Mutational analysis of a minibinder against a yippee-like protein

The surface covered by the binder combined a strand near the target's amino terminus with a patch of hydrophobic and polar side chains from other strands, loops and a short helical turn. The target was the yippee-like protein of Saccharomycetales yeasts, and the binder had 87 residues.

Target sequence: MGLRYSVNLENVDVHTAPLLESSHSYRSHGRFSKPETAVTYACQYCLTHLTVSGMVLSDQYRGKTGDAFLVHNVVNVINGKKEFRQMTTGAYTVCDILCHQCHSVVGWKYLKSNEKDMKFKEGKYILEVNTICSLD

Starting binder sequence: EIEEVELPQHVIKIGKKVKKLPRKKIKRKKGQPLLVLFEYKVNGEKGEDTYEAKNGSEILEKILMFETENEDKDIEIHITVRPADEQ

Computed backbone of the complex, before any changes:
Amino acid sequence: MGLRYSVNLENVDVHTAPLLESSHSYRSHGRFSKPETAVTYACQYCLTHLTVSGMVLSDQYRGKTGDAFLVHNVVNVINGKKEFRQMTTGAYTVCDILCHQCHSVVGWKYLKSNEKDMKFKEGKYILEVNTICSLD
Amino acid sequence: EIEEVELPQHVIKIGKKVKKLPRKKIKRKKGQPLLVLFEYKVNGEKGEDTYEAKNGSEILEKILMFETENEDKDIEIHITVRPADEQ
Repeated sequence: MGLRYSVNLENVDVHTAPLLESSHSYRSHGRFSKPETAVTYACQYCLTHLTVSGMVLSDQYRGKTGDAFLVHNVVNVINGKKEFRQMTTGAYTVCDILCHQCHSVVGWKYLKSNEKDMKFKEGKYILEVNTICSLD
Repeated sequence: EIEEVELPQHVIKIGKKVKKLPRKKIKRKKGQPLLVLFEYKVNGEKGEDTYEAKNGSEILEKILMFETENEDKDIEIHITVRPADEQ
């Protein structure tokens, strides 16, 4: 038995406007706090939706490209191969996560933590802030 | 006053290829809620929920919360969205 899902979106009033592309910036206030209104985080290259602000557990992480979010769950990604990585907080088994549409690497998933204090990361994700943008 | 609201994307796999999906938007009056029909199956058992959302991000939030709560289960989700004042 495995986890699977499909999401179909039907909209009786769907309209594709001429594209006036806008970029939105992530914002945080003092200590970590989530935006008051839900915000979608998307792949900055192809705008595929990856997660929402309500899934962000911490903005105090660092990834390979700069600041990173620890997030509870994501959608529309492909898991890469399992890798062993030595990080400042310990040794982990991870896999990169790639945008499902454009295949850009957007972060990684923690598969196993070898440190007792870091077991809470198992099953969680890192999103590289420099690879995503916010959408309203 | 009419505004456009972006809706959640879904990914369609066709064989090994990932089909690019356009960004989807609907028009509504500013501040008008979205009426959402959230249909689902969990391990083959059907259910549905009808609710109002402020924007597409709240709809995606429900999708992610539902998936998180049903980890390790077979789930299907089908969503229909319209502005709340029209049926």

Everything said here about structures and binding was computed, and nothing was measured. Initially, the binder's first helix lay against target Val52 and Met55, its last strand paired with the target's amino-terminal strand, and a long loop reached target His49, His100 and Gln101. Each mutant was built from the best design so far, called the reference, and compared with it. Mutated residues always belong to the binder, and the partners they touch to the target.

The first mutant, V18E/E86L, replaced Val18, which rested on target His100, and Glu86, which had no lasting partner. The predicted interaction was preserved, and the reference stayed. The binder shifted, with Glu18 only grazing His100 and Leu86 still free, suggesting that the valine's packing was dispensable.

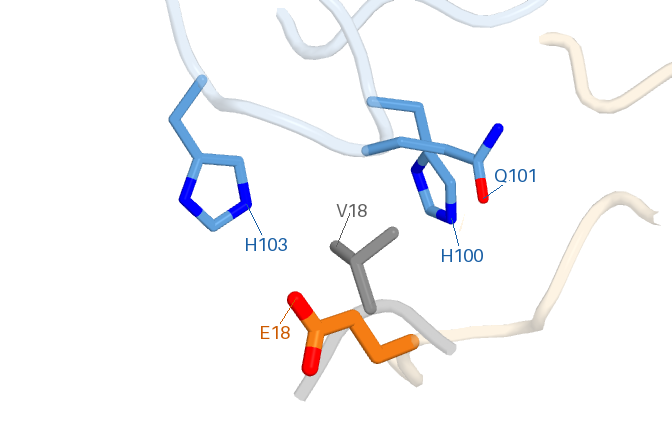
V18E near target His100, Gln101 and His103, with the old side chain gray, the new one orange and target residues blue. Dashes in these pictures mark polar contacts in a single prediction; a bond that most other predictions lack is treated as absent in the text.

L64T altered a helix residue nestled among target Thr51, Val52, Met55, Asn73, Val74 and Val75. For predicted binding, it was very harmful, and no reliable arrangement of the complex emerged. Threonine is shorter, more polar and less suited to a helix than leucine, and probably could not fill this largely hydrophobic site.

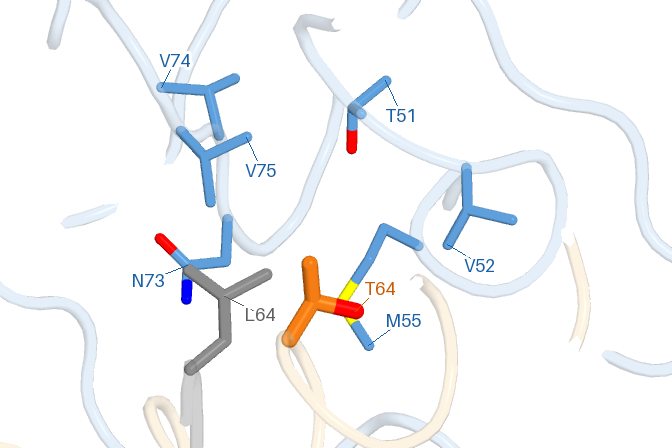
L64T among target Thr51, Val52, Met55 and Val75.

I63L changed the adjacent Ile63, which made no consistent contact. Binding was modelled for this mutant, which neither helped nor hurt and was set aside. Leu63 reached target Tyr5, but the added contact apparently counted for little.

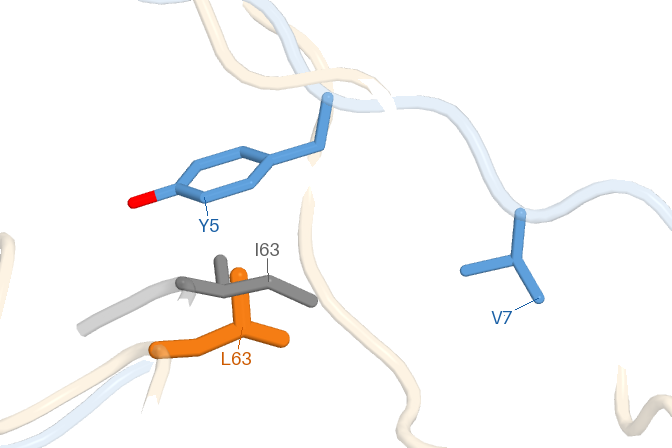
I63L beside target Tyr5 and Val7.

Q9W replaced a loop glutamine that lay against target His49 and exchanged hydrogen bonds with it. The mutant was predicted to be a poorer binder than the reference. Trp9 touched Thr48 and His49, and its backbone bonded to Asn76. The binder moved and gained contacts with the amino-terminal strand, but both Glu6 and residue 9 lost their hydrogen bonds to His49. The bulky ring probably disrupted this polar network.

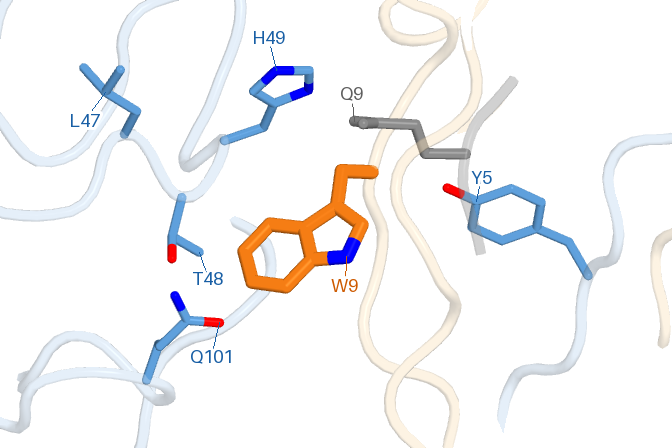
Q9W near target Leu47, Thr48 and His49.

T68E/I75P/R82I changed Thr68, which touched target His72 and hydrogen-bonded to Asn73; Ile75, whose backbone paired with Arg4; and Arg82, which brushed Val12. With these mutations, the binder was expected to bind far more loosely, and it could not be placed with confidence. Proline lacks the amide hydrogen used in strand pairing, making I75P a plausible cause, though it was not tested alone.

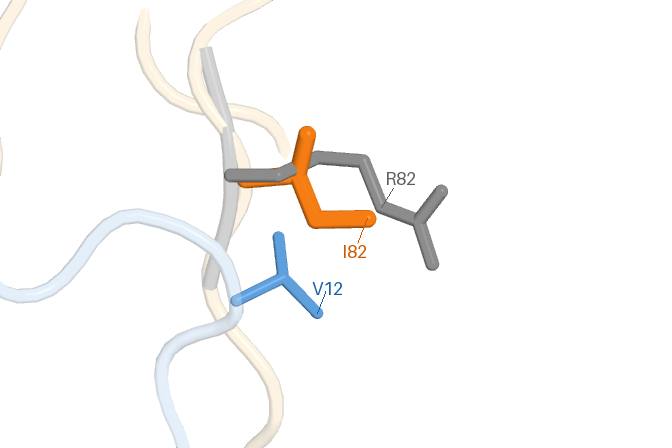
R82I in an overlay, beside target Val12.

V11I/D74E lengthened Val11, which contacted target Asn76 and His100, and Asp74, which skimmed Gly2. Following these mutations, predicted binding was essentially unaltered, and neither was kept. Ile11 met Val7, Leu9 and Val75, while Glu74 lay at the fringe near Asn11. The binder settled differently, apparently exchanging its contacts for others of similar worth.

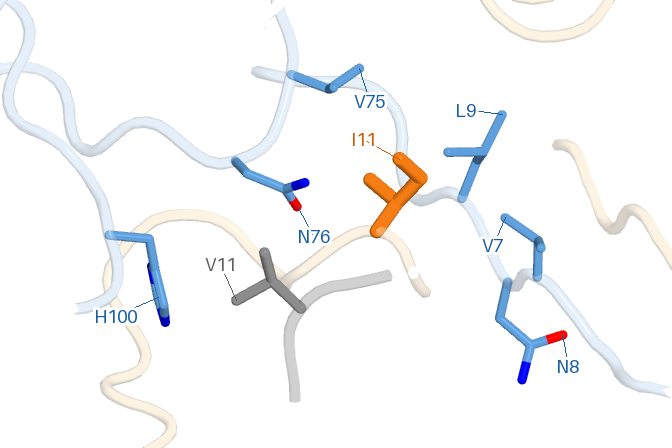
V11I among target Val7, Leu9, Val75, Asn76 and His100.

Q9N/N70W changed Gln9, the hydrogen-bonding partner of target His49, and Asn70, which lay outside the interface. The modelled interaction was maintained, leaving the reference in place. Despite a shift of the binder, Asn9 retained the bonds to His49 and added a backbone bond to Asn76; Trp70 found no partner. A small amide seemed to fit the network that tryptophan had disturbed.

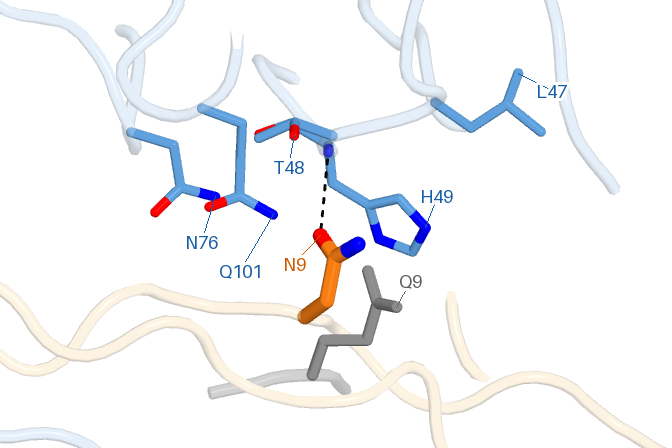
Q9N near target Thr48, His49 and Asn76.

V11I/I14Y combined a change at Val11, still against target Asn76 and His100, with one at Ile14, which had no regular contact. The pair was beneficial for predicted binding and became the reference. Ile11 lay against Tyr5 and Val75, Tyr14 reached Leu3, and the backbone of binder Val18 bonded to His100. Larger side chains probably covered more hydrophobic surface. Since V11I had brought no gain alongside D74E, Tyr14 may have mattered, but neither mutation was isolated.

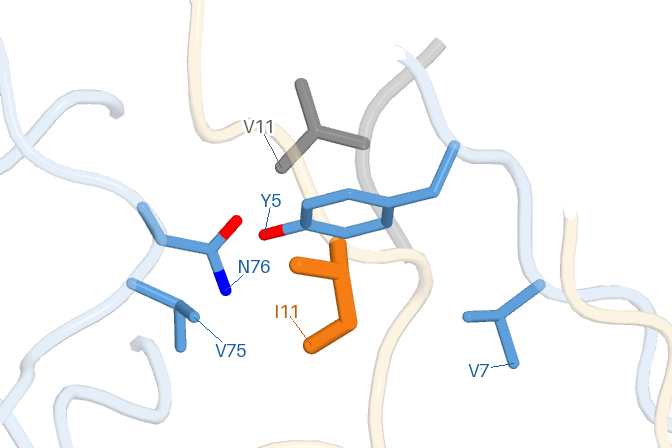
V11I in an overlay, with target Tyr5, Val7, Val75 and Asn76.

I26P altered a residue in the binder's second strand that made only glancing contact with target Asn11. In the calculations it hurt binding severely, leaving no dependable model of the complex. So faint a contact could not explain the loss; proline may instead have distorted the binder's own strand.

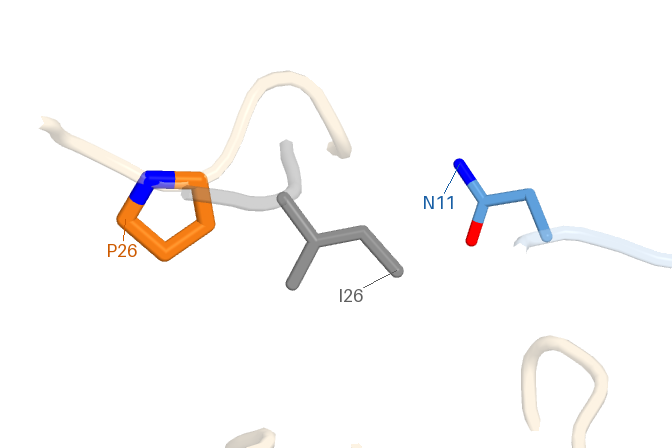
I26P in an overlay, beside target Asn11.

L21K replaced a loop leucine that leaned on target Asn76 and Gln101 and bonded to Gln101 through its backbone. The mutant was predicted to be a much poorer binder than the reference. Lys21 held no lasting contact, the binder shifted, and its Val18 lost the bond to His100. Leucine probably anchored the loop, whereas a charged, flexible lysine would favor solvent.

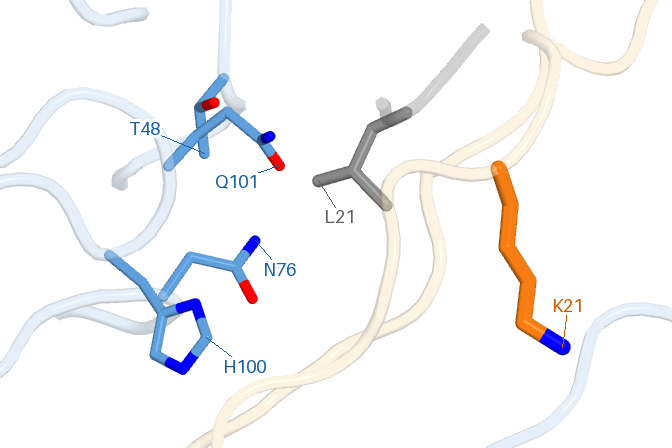
L21K near target Asn76, His100 and Gln101.

P33K/E67W/H78Y changed Pro33, which was clear of the target; Glu67, which touched target Leu3 and Tyr5 and hydrogen-bonded to Asn73; and His78, which hydrogen-bonded to Asn8. This mutant was expected to bind more tightly and became the reference. Lys33 remained free, Trp67 lay on Asn8, and Tyr78 covered Arg4 and Ser6. As the binder moved, its Leu7, Pro8 and His10 engaged the amino-terminal strand, while some helix contacts and the pairing of Ile79 with target Asn8 were lost. Broad aromatic rings may have suited the exposed strand, but individual contributions could not be separated.

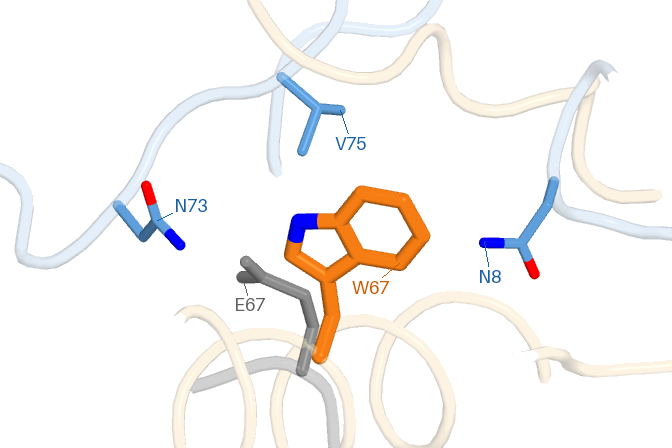
E67W in an overlay, with target Asn8, Asn73 and Val75.

Y51Q/L60V changed Tyr51, a strand residue away from the interface, and Leu60, which sat on target Thr40 and Val52. Following these mutations, predicted binding was sharply reduced, with no trustworthy placement of the binder. Valine may have been too short to reach the patch, although losing Tyr51 could also have unsettled the binder's fold.

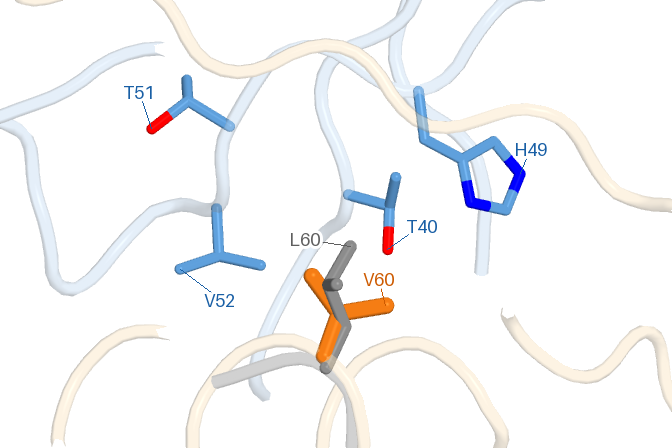
L60V in an overlay, with target Thr40, His49, Thr51 and Val52.

T68S/E76D/R82K altered Thr68, hydrogen-bonded to target Asn73, along with Glu76 and Arg82, which brushed Asn8 and the amino terminus, respectively. In this mutant, the computed interaction was weakened. All the new residues kept their predecessors' contacts, yet the backbones of binder Gln9 and His10 lost bonds to target His49 and Asn76. The local contacts did not explain these distant losses.

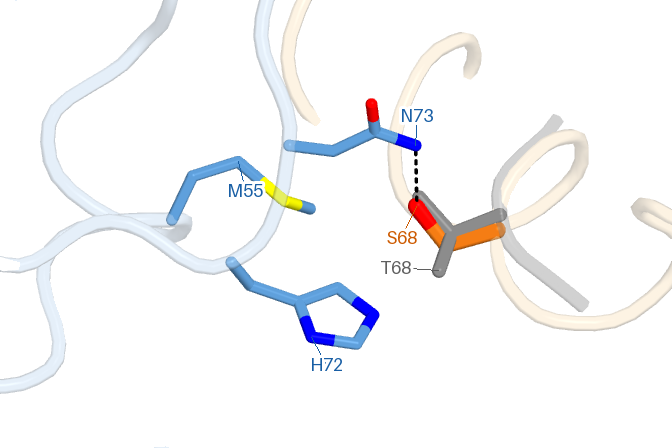
T68S in an overlay, with target Met55, His72 and Asn73.

K24Y replaced a second-strand lysine that rested on target Tyr5. For predicted binding, the mutation was beneficial, and it entered the reference. The binder adjusted its position, and Tyr24 contacted both Leu3 and Tyr5. An aromatic ring probably matched these nonpolar surfaces better than a flexible, charged chain, and here the gain could be assigned to a single mutation.

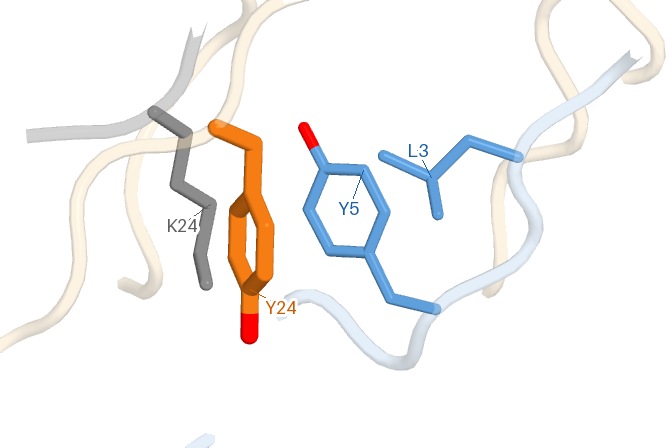
K24Y beside target Leu3 and Tyr5.

E6V/L60A/R82S changed Glu6, which touched and hydrogen-bonded to target His49; Leu60, on Thr40 and Val52; and Arg82, which skimmed Met1 and Gly2. When modelled, the combination hurt binding greatly. Val6, Ala60 and Ser82 scarcely reached those partners, and in the shifted complex binder Gln9 lost its backbone bond to His49 and Val18 left His100. Removing a polar bond and hydrophobic bulk could each have contributed.

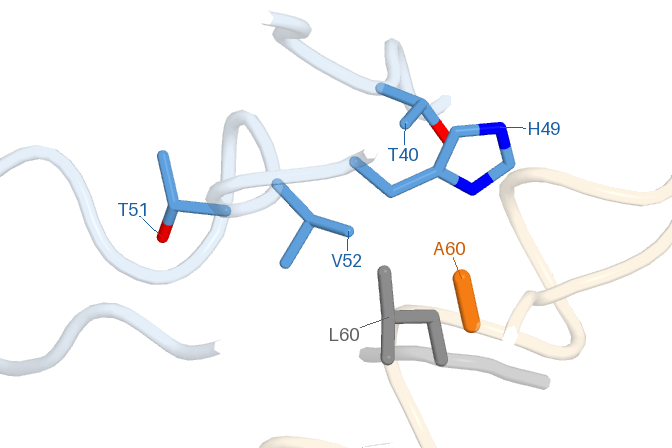
L60A near target Thr40, His49, Thr51 and Val52.

K20W/L64A replaced Lys20, which grazed target Val12 and Gln101, and Leu64, set against Thr51, Val52, Met55 and Val75. The mutant was predicted to be far inferior to the reference. Trp20 remained peripheral, and Ala64 retained only Met55. The binder moved, losing contacts with target Val7 and His49. As with L64T, an underfilled hydrophobic site was the likeliest cause, though K20W may have shared in the loss.

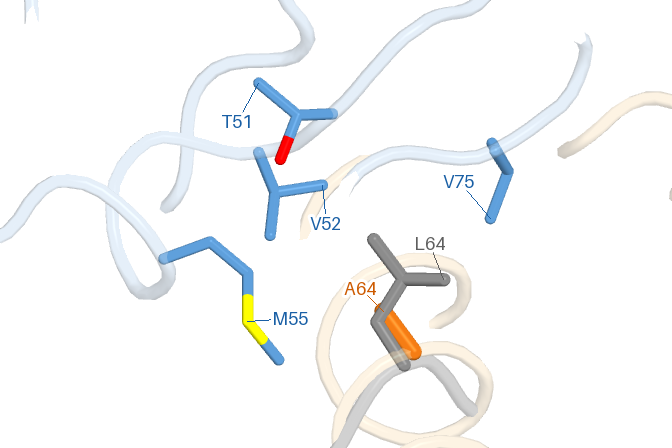
L64A among target Thr51, Val52, Met55 and Val75.

The best design overall carried V11I/I14Y/K24Y/P33K/E67W/H78Y. It was predicted to bind far better than the starting binder, and its interface was modelled with confidence.

Final binder sequence: EIEEVELPQHIIKYGKKVKKLPRYKIKRKKGQKLLVLFEYKVNGEKGEDTYEAKNGSEILEKILMFWTENEDKDIEIYITVRPADEQ

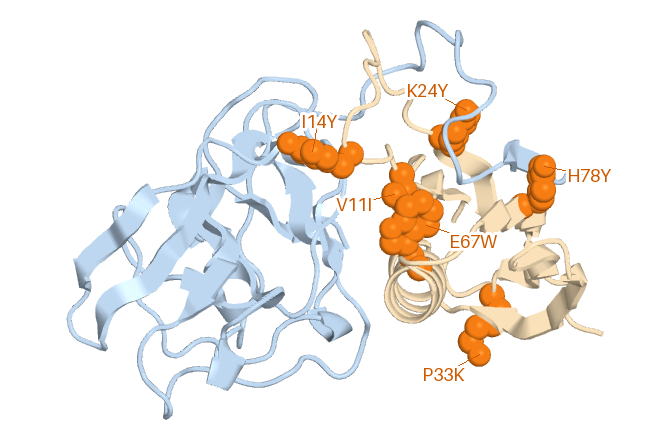
The final complex, with the target pale blue, the binder pale orange and side chains that differ from the start as orange spheres.

The predictions favored a binder that filled the target patch around Thr40, Val52, Met55 and Val75 with leucine-sized hydrophobic side chains. The evidence was clearest at binder position 64 and suggestive at 60. They also favored covering the target's amino-terminal strand, with Tyr24 on Leu3 and Tyr5, Ile11 on Val7, and the backbones of binder Ile77, Ile79 and Val81 paired alongside. Aromatic residues at 14, 67 and 78 accompanied gains, but only in combinations; Tyr14 ended against target Ile78 and Asn79.

Around target His49, the models favored polar partners: glutamine or asparagine at binder position 9, and probably glutamate at 6. Near target Gln101, they favored hydrophobic Leu21 as a loop anchor. The changes to avoid, by these predictions, were smaller side chains at 60 and 64, tryptophan at 9, lysine at 21, and proline in the binder's strands, at 26 and probably at 75.